The target was the Ppx/GppA phosphatase C-terminal domain-containing protein from Verrucomicrobiota bacterium.

Target sequence: MNAQSAREEVLALMQMLEEEPHHVQHVALLAVQLFDALEDLHGLGDHDRLILEAAAMLHDIGWSAAPSGKGHHRESARIIRQHGWQHFSPDSVNLMAEVARYHRKSLPDLEHEDFAALSPAERLRVQQLAAMLRIADGLDRGHQQHIIHLSAKLFPGRIVIHFRSPRPASREIAAATRKADLARAVFQSEIVFAPDPGMQLRAKP

Starting nanobody, numbered sequentially along the chain: DVQLVESGGGLVQPGGSLRLSCAASESTDTIGWMAWYRQGPGEQRELVAVIRPSGKIAYADSVKGRFTISRDNAKNMVYLLMSNLRPEDTAVYYCNRVGYEPWGQGTQVTVSS

Co-folded model of the target and the binder:
């Protein structure tokens, strides 16, 4: 599989259906930074990194089918599944769709038909990827790209996510804290957000 | 609930033009994002053009500059003006709301020398 061609295919779909391309591109950036910062924790590979990036780029396209916004995450998954992909296998498309589906609202659950249809290994991959996407989406809650960089420190039972924000980001941190729910469960860790100590940030509660 | 009927396809020579029509049973600016898709022989269905309730438009790179989507709310119509047609544009063309699973019969466009 050619990763560049796969990224171009994702970008093309996003550009047709996304009203806020800067937001979803930034969420993809933050999600991938978080993926890289947590590599020692999740042990996922380059293909999962691509799936996360793609799901982040496409997580809001469901607004095109849900003008009220209600259920747009489920509509995003439906659009991803119905799209004629040339550079993603059907299994990868199912993972992308589920990760996008779980970017908000209820957590992955075996009572959900499409999630339950995945293998146990695939379910864990979706849980780990969606956990990172939920945080990244919360970190751009204001759609203003205030948070520009993430890193992390791993401790037993605790993850400290360091953020860099040239502007106040208290709304984004509050949203990400609420959306760290899946991450706390799947990584069995407390999640703490703190300003990057090496940067002059103006983070406020 | 909303009925969408495609028409205007046909056989055309390379470089030619066609206008496809999509007749809706109610106003298209209230039912969501309207789109044209196409499916060539042995191909998967491709999104080619979209028009939003706001009137904003987007195109697939393969048709940009050659195809124009438009809407007439008074007539409940969505159009696809296709110009400078190429053999690779040969497909069944479908009009639909984005994300809606039921598909119409579509309208065949054949570009052949």
């Amino acid at each position: 599989m050619n990763a560049q061609s796969a990224r171009e295919e994702v970008l093309a779909l996003m550009q047709m259906l996304e009203e806020e391309p800067h937001h979803v591109q930034h969420v993809a950036l933050l999600a991938v930074q978080l993926f890289d910062a947590l590599e020692d924790l999740h042990g996922l590979g380059d293909h999962d990194r691509l799936i996360l990036e793609a799901a982040a780029m496409l997580h809001d396209i469901g607004w095109s089918a849900a003008p009220s916004g209600k259920g747009h995450h489920r509509e995003s998954a439906r659009i991803i599944r119905q799209h004629g992909w040339q550079h993603f296998s059907p299994d990868s498309v199912n993972l992308m769709a589920e990760v996008a589906r779980y970017h908000r609202k209820s957590l992955p659950d075996l009572e959900h038909e499409d999630f339950a249809a995945l293998s146990p290994a695939e379910r864990l991959r979706v849980q780990q990827l969606a956990a990172m996407l939920r945080i990244a989406d919360g970190l751009d809650r204001g759609h203003q790209q205030h948070i520009i960089h993430l890193s992390a420190k791993l401790f037993p039972g605790r993850i400290v996510i360091h953020f860099r924000s040239p502007r106040p980001a208290s709304r984004e941190i509050a949203a990400a804290t609420r959306k760290a729910d899946l991450a706390r469960a799947v990584f069995q860790s407390e999640i703490v957000f703190a300003p990057d100590p090496g940067m002059q940030l103006r983070a406020k509660p | 609930d909303v009925q969408l009927v495609e028409s205007g396809g046909g056989l055309v020579q390379p470089g030619g033009s066609l206008r496809l029509s999509c007749a809706a049973s109610e106003s298209t600016d209230t039912i969501g994002w309207m789109a044209w898709y196409r499916q060539g022989p042995g191909e998967q269905r491709e999104l080619v053009a979209v028009i939003r309730p706001s009137g904003k438009i987007a195109y697939a790179d393969s048709v940009k500059g050659r195809f124009t989507i438009s809407r007439d709310n008074a007539k409940n119509m969505v159009y696809l003006l296709m110009s400078n047609l190429r053999p690779e544009d040969t497909a069944v063309y479908y009009c639909n709301r984005v994300g809606y699973e039921p598909w119409g019969q579509g309208t065949q466009v054949t570009v052949s020398s």

All structures and binding outcomes were computed, not measured.

Round 1 combined W33Y, R52E and G99H. The binder's Trp33 (CDR1) had packed against target Leu17, Glu19 and Ser64, Arg52 (CDR2) had formed a salt bridge with target Glu19, and Gly99 (CDR3) had grazed target Ala65, Glu75, Arg78, Ile79 and Gln82. Predicted affinity declined sharply from the starting design. No reliable complex emerged, possibly because Glu52 set one negative charge against another.

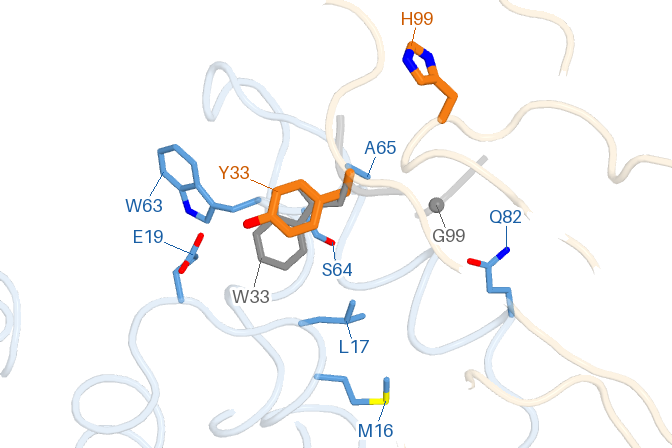
W33Y and G99H overlaid on the earlier pose near target Leu17, Glu19, Ser64 and Gln82, with old side chains gray, new ones orange and target residues blue. Dashes in these pictures mark polar contacts in a single prediction; the text counts only contacts that most of the models share.

Round 2 tested V50A, A58H and Y100W. Val50 and Ala58 in CDR2 had both rested on target Met16, while Tyr100 in CDR3 had brushed target Gln82. The variant was predicted to perform far worse than the starting design. Its placement was uncertain, but shrinking one neighbor of Met16 while making the other larger and more polar may have spoiled a hydrophobic fit.

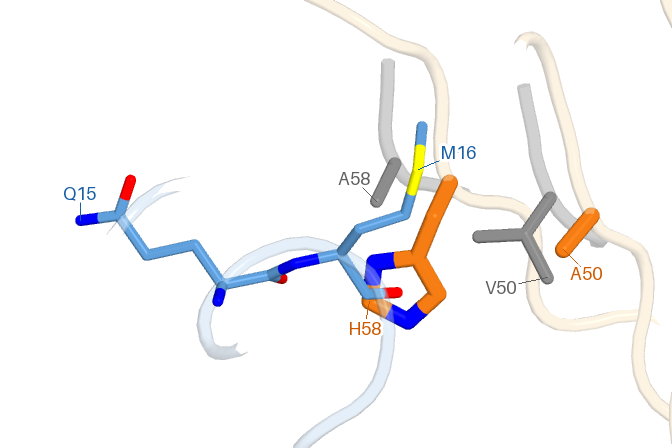
A58H and V50A beside target Gln15 and Met16.

Round 3 introduced T28I, W33I and E101D. Thr28 in CDR1 had made no stable contact, Trp33 had covered target Leu17, Glu19 and Ser64, and Glu101 in CDR3 had formed a salt bridge with target Arg78. The set made no appreciable difference to predicted binding and was not kept. Ile28 stayed off the interface, Ile33 met target Ser64 and Ala65, and the shorter Asp101 lost the bridge. Val98 left target Ser64, while Arg52 gained packing and a backbone hydrogen bond at target Leu17. Gains and losses may have cancelled, and tryptophan appeared dispensable.

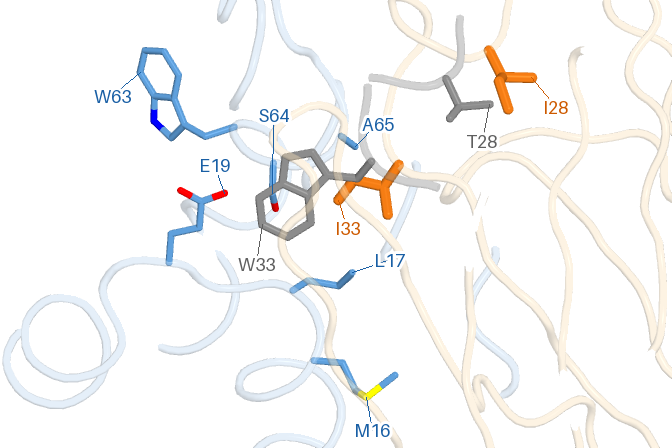
W33I and T28I, with target Leu17, Glu19, Ser64 and Ala65.

Round 4 made A58G, Y100H and E101D, where the original residues had packed on target Met16, skimmed Gln82 and paired with Arg78, respectively. Computed affinity fell below that of the starting design. His100 formed a backbone hydrogen bond with target Gln82, but Gly58 scarcely reached Met16 and Asp101 again lacked the salt bridge. Those losses probably outweighed the new bond.

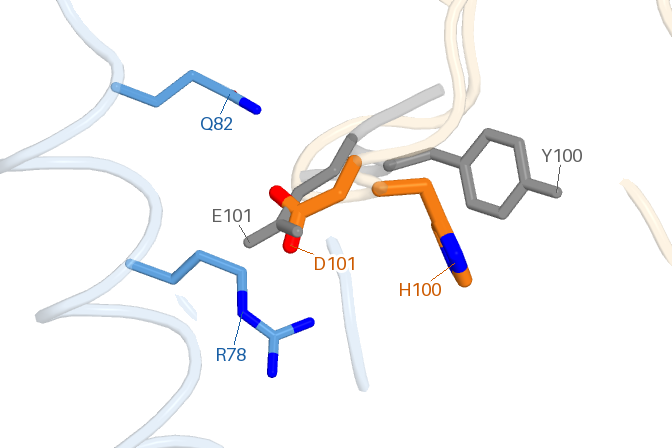
E101D and Y100H near target Arg78 and Gln82.

Round 5 combined G32F, V50P and K56R. Gly32 in CDR1 had lightly touched target Pro67, Val50 had packed on target Met16, and Lys56 in CDR2 had no lasting contact. In the prediction, this variant performed worse than the starting design. Phe32 packed against target Pro67, Pro50 met Met16 and Leu17, and Arg56 grazed Glu19. These contacts did not explain the decline, although proline may have strained the binder's backbone.

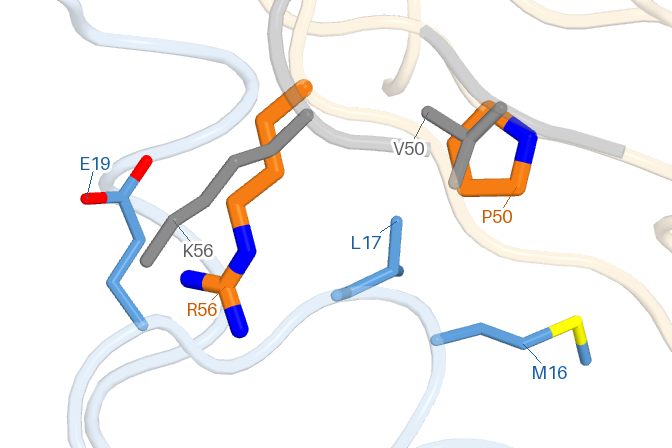
V50P and K56R near target Met16, Leu17 and Glu19.

Round 6 tested Y59K, V98H and G99K. Tyr59 in CDR2 had brushed target Met16, Val98 in CDR3 had packed on target Leu17 and Ser64, and Gly99 had lain near target Ile79. The result was a large loss in predicted binding. No dependable pose was found. Polar or charged groups may have been poorly suited to the greasy surface of Leu17 and Ile79.

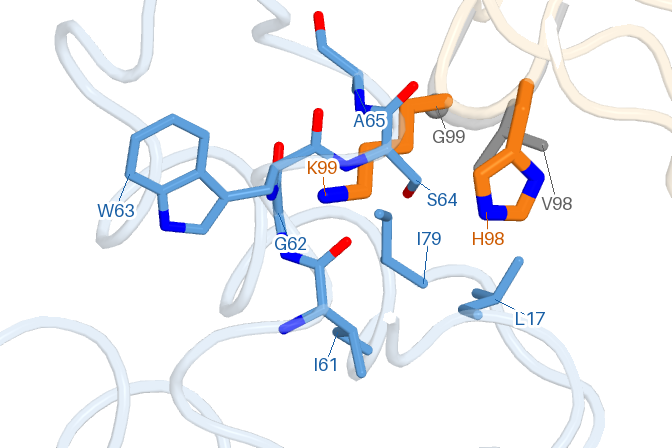
G99K and V98H overlaid on the earlier pose, with target Leu17, Ser64, Ala65 and Ile79.

Round 7 introduced V50L, Y59F and G99Q. Val50 had packed on target Met16 and Tyr59 had skimmed it, while Gly99 had bordered the target helix carrying Arg78 and Gln82. Modelled affinity dropped steeply from the best design so far, and the complex could not be placed with confidence. The two CDR2 substitutions were conservative, which cast suspicion on Gln99 without isolating it.

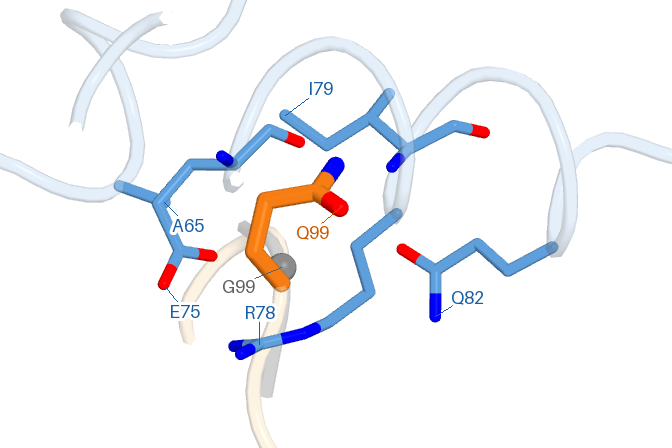
G99Q overlaid on the earlier pose among target Ala65, Glu75, Arg78, Ile79 and Gln82.

Round 8 made A58Y, V98L and G99Y. Ala58 had contacted target Met16, Val98 had contacted target Leu17 and Ser64, and Gly99 had sat close to target Ala65 and Ile79. The variant was expected to bind far less well than the best design so far. It gave no credible pose, plausibly because all three residues grew where the surfaces were already close.

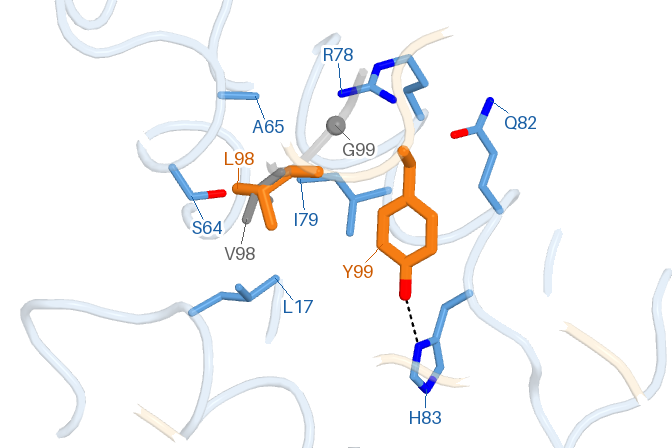
G99Y and V98L with target Leu17, Ser64, Ala65, Ile79 and Gln82.

Round 9 combined W33F, V50I and R52Y. Trp33 had lain against target Leu17, Glu19 and Ser64, Val50 against Met16, and Arg52 against Glu19. These substitutions amounted to a heavy loss for predicted binding. The binding mode was unresolved. Tyrosine could not supply the positive charge that had complemented Glu19, which was one possible cause.

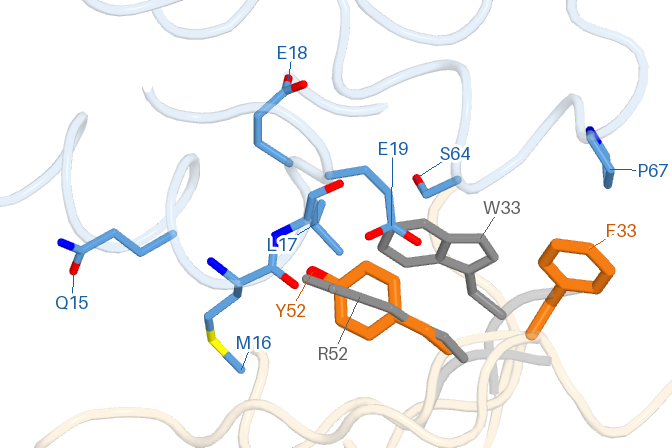
W33F and R52Y overlaid on the earlier pose near target Leu17, Glu18, Glu19 and Ser64.

Round 10 tested V50K, V98R and G99M. The two valines had packed on target Met16 and on Leu17 and Ser64, respectively, and Gly99 had loosely touched target Ile79 and its neighbors. Predicted affinity was far below that of the best design so far. No trustworthy complex formed, perhaps reflecting the cost of burying charges against hydrophobic residues.

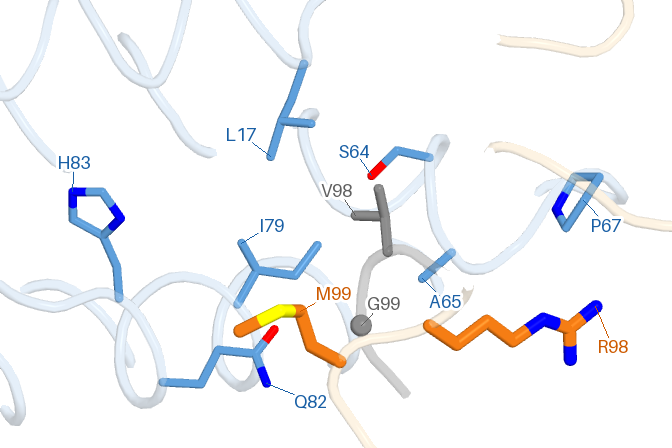
G99M and V98R overlaid on the earlier pose, with target Leu17, Ser64, Ile79 and Gln82.

Round 11 introduced G32Y and A58V. Gly32 had only grazed target Pro67, and Ala58 had packed on target Met16. The variant was predicted to perform better than the starting design and became the best design so far. Tyr32 packed on Pro67 and Val58 kept the Met16 contact, although Arg52 lost its salt bridge with target Glu19. Aromatic rings pair well with proline, and valine offers more nonpolar surface than alanine, so either substitution could have contributed.

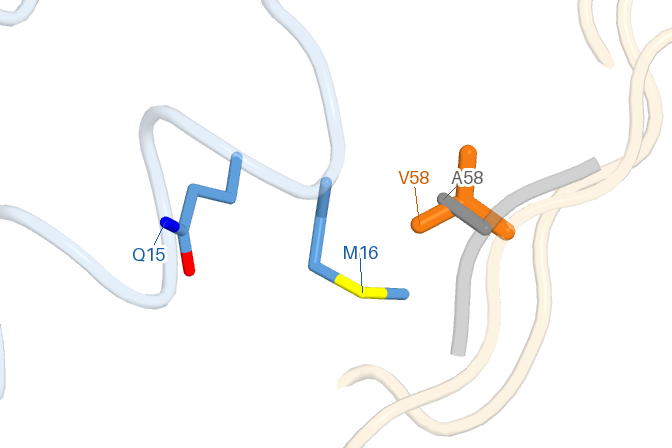
A58V beside target Gln15 and Met16.

Round 12 added T30S, W33V and V98I to that design. Thr30 in CDR1 had made no consistent contact, Trp33 had packed on target Leu17, Glu19 and Ser64, and Val98 on Leu17 and Ser64. The set was a gain for predicted binding and was carried forward. Ser30 remained away from the target, Val33 packed only on target Ser64, and Ile98 retained valine's contacts while also reaching target Ile79. Arg52 recovered its salt bridge with target Glu19 and exchanged a hydrogen bond to the backbone of Glu18 for one to that of Leu17. The smaller residue 33 may have made room for Arg52 while Ile98 extended the hydrophobic contact, but neither effect was isolated.

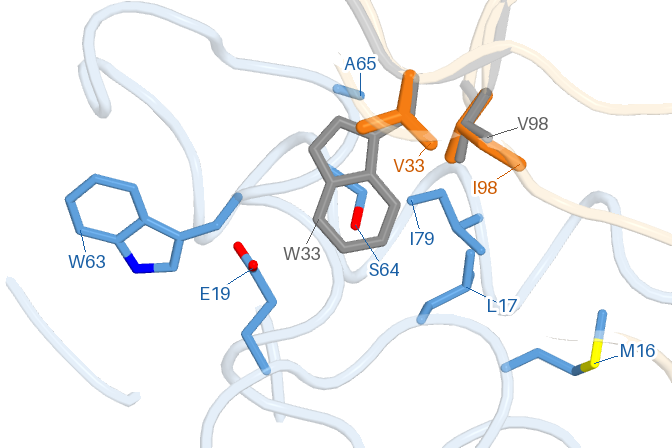
V98I and W33V with target Leu17, Glu19, Ser64 and Ile79.

Round 13 made V50I and G99M. In the updated design, Val50 lay only lightly against target Met16 and Leu17, and Gly99 formed a backbone hydrogen bond with target Gln82. Computed affinity declined sharply from the best design so far. No reliable pose remained. A side chain at position 99 may have obstructed the close approach of the backbone, though Ile50 could also have been responsible.

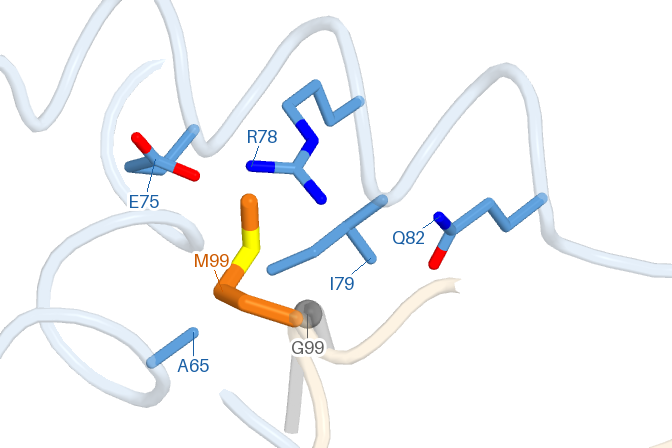
G99M among target Ala65, Glu75, Arg78, Ile79 and Gln82.

Round 14 combined I31V and V33Q in CDR1, where Ile31 had brushed target Pro67 and Val33 had packed on target Ser64. The variant was predicted to perform far worse than the best design so far. Val31 packed on Pro67, and Gln33 both packed on Ser64 and hydrogen-bonded to it. However, Arg52 traded its bonds to target Leu17 and Ser64 for bonds to the backbone of Gln15 and Met16, and Ile98 lost contact with Ser64. Glutamine may have displaced these neighbors from more favorable positions.

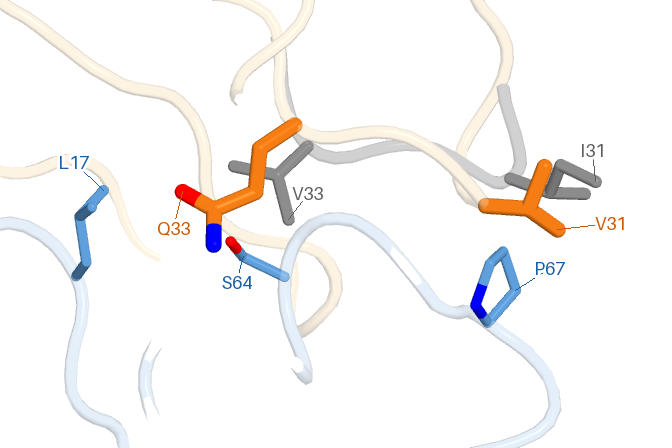
V33Q and I31V near target Leu17, Ser64 and Pro67.

Round 15 tested V33L, R52Y and G99S. Val33 had rested on target Ser64, Arg52 had bonded to target Leu17, Glu19 and Ser64, and Gly99 to target Gln82. The combination was a major loss for modelled binding. The pose was indeterminate, as it had been whenever Arg52 was replaced. Tyrosine probably could not reproduce arginine's polar network, although the other substitutions confounded this reading.

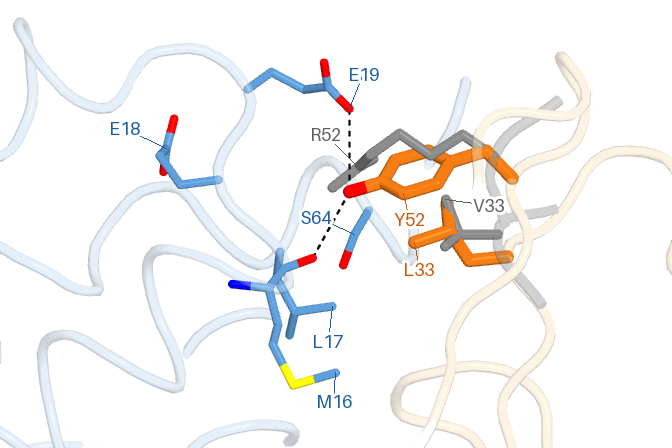
R52Y and V33L with target Leu17, Glu18, Glu19 and Ser64.

Round 16 introduced V50L and Y59L. Both original residues had skimmed target Met16, and Val50 had also grazed target Leu17. Expected affinity declined from the best design so far. Leu50 packed more fully on Met16, while Leu59 remained peripheral. The contacts did not account for the loss, which may have arisen from altered packing within the nanobody.

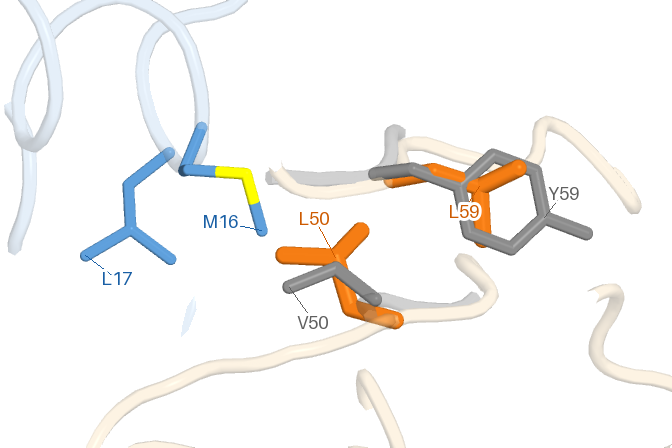
V50L and Y59L beside target Met16 and Leu17.

Round 17 made I31Y, I98M and G99N. Ile31 had lightly contacted target Pro67, Ile98 had packed on target Leu17, Ser64 and Ile79, and Gly99 had hydrogen-bonded to target Gln82. In the prediction, the variant performed far worse than the best design so far. No convincing complex emerged. Flexible methionine may have fitted less well than branched isoleucine, and asparagine may have crowded position 99.

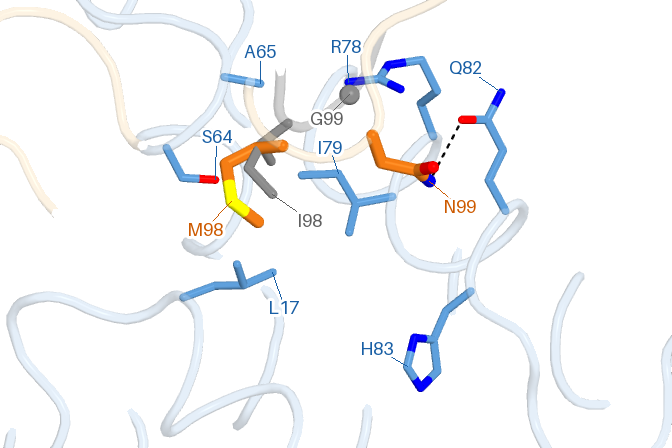
I98M and G99N with target Leu17, Ser64, Ile79 and Gln82.

The best design overall came from round 12 and carried T30S, G32Y, W33V, A58V and V98I. It was predicted to bind better than the starting nanobody, with moderate confidence in the modelled interface.

Final sequence: DVQLVESGGGLVQPGGSLRLSCAASESTDSIYVMAWYRQGPGEQRELVAVIRPSGKIVYADSVKGRFTISRDNAKNMVYLLMSNLRPEDTAVYYCNRIGYEPWGQGTQVTVSS

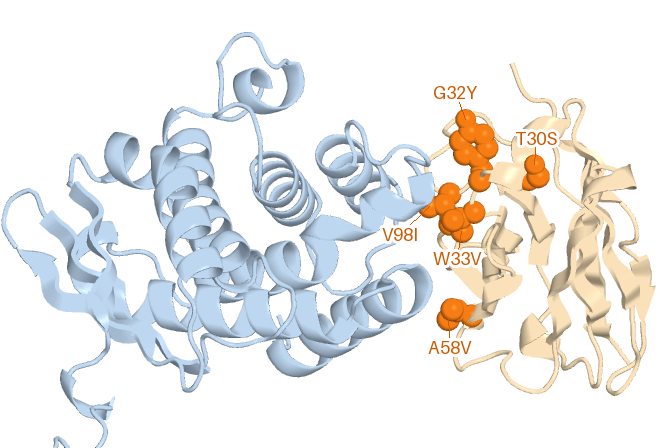
The final complex, with the target pale blue, the binder pale orange and side chains that differ from the start as orange spheres.

The predictions favored compact hydrophobic side chains against target Met16, Leu17 and Ile79, supplied by the binder's framework Leu47, Val58 and Ile98. They also favored an aromatic Tyr32 on target Pro67 and a small, branched Val33 on target Ser64. The preferred polar contacts were Arg52 with target Glu19, Ser64 and the Leu17 backbone, Glu101 with target Arg78, and the Gly99 backbone with target Gln82. Framework Gln44, never varied, packed on target Gly84 and bonded to the Trp85 backbone.

Because substitutions were always tested in groups, individual preferences remained inferences. Every variant that replaced Gly99 or Arg52 lost a reliable pose, and every one that replaced Val50 was predicted to bind less well, so the predictions favored keeping these residues. They also argued against large rings at position 58, polar or charged groups at position 98, and new hydrogen bonds that came at the expense of the contacts made by Arg52.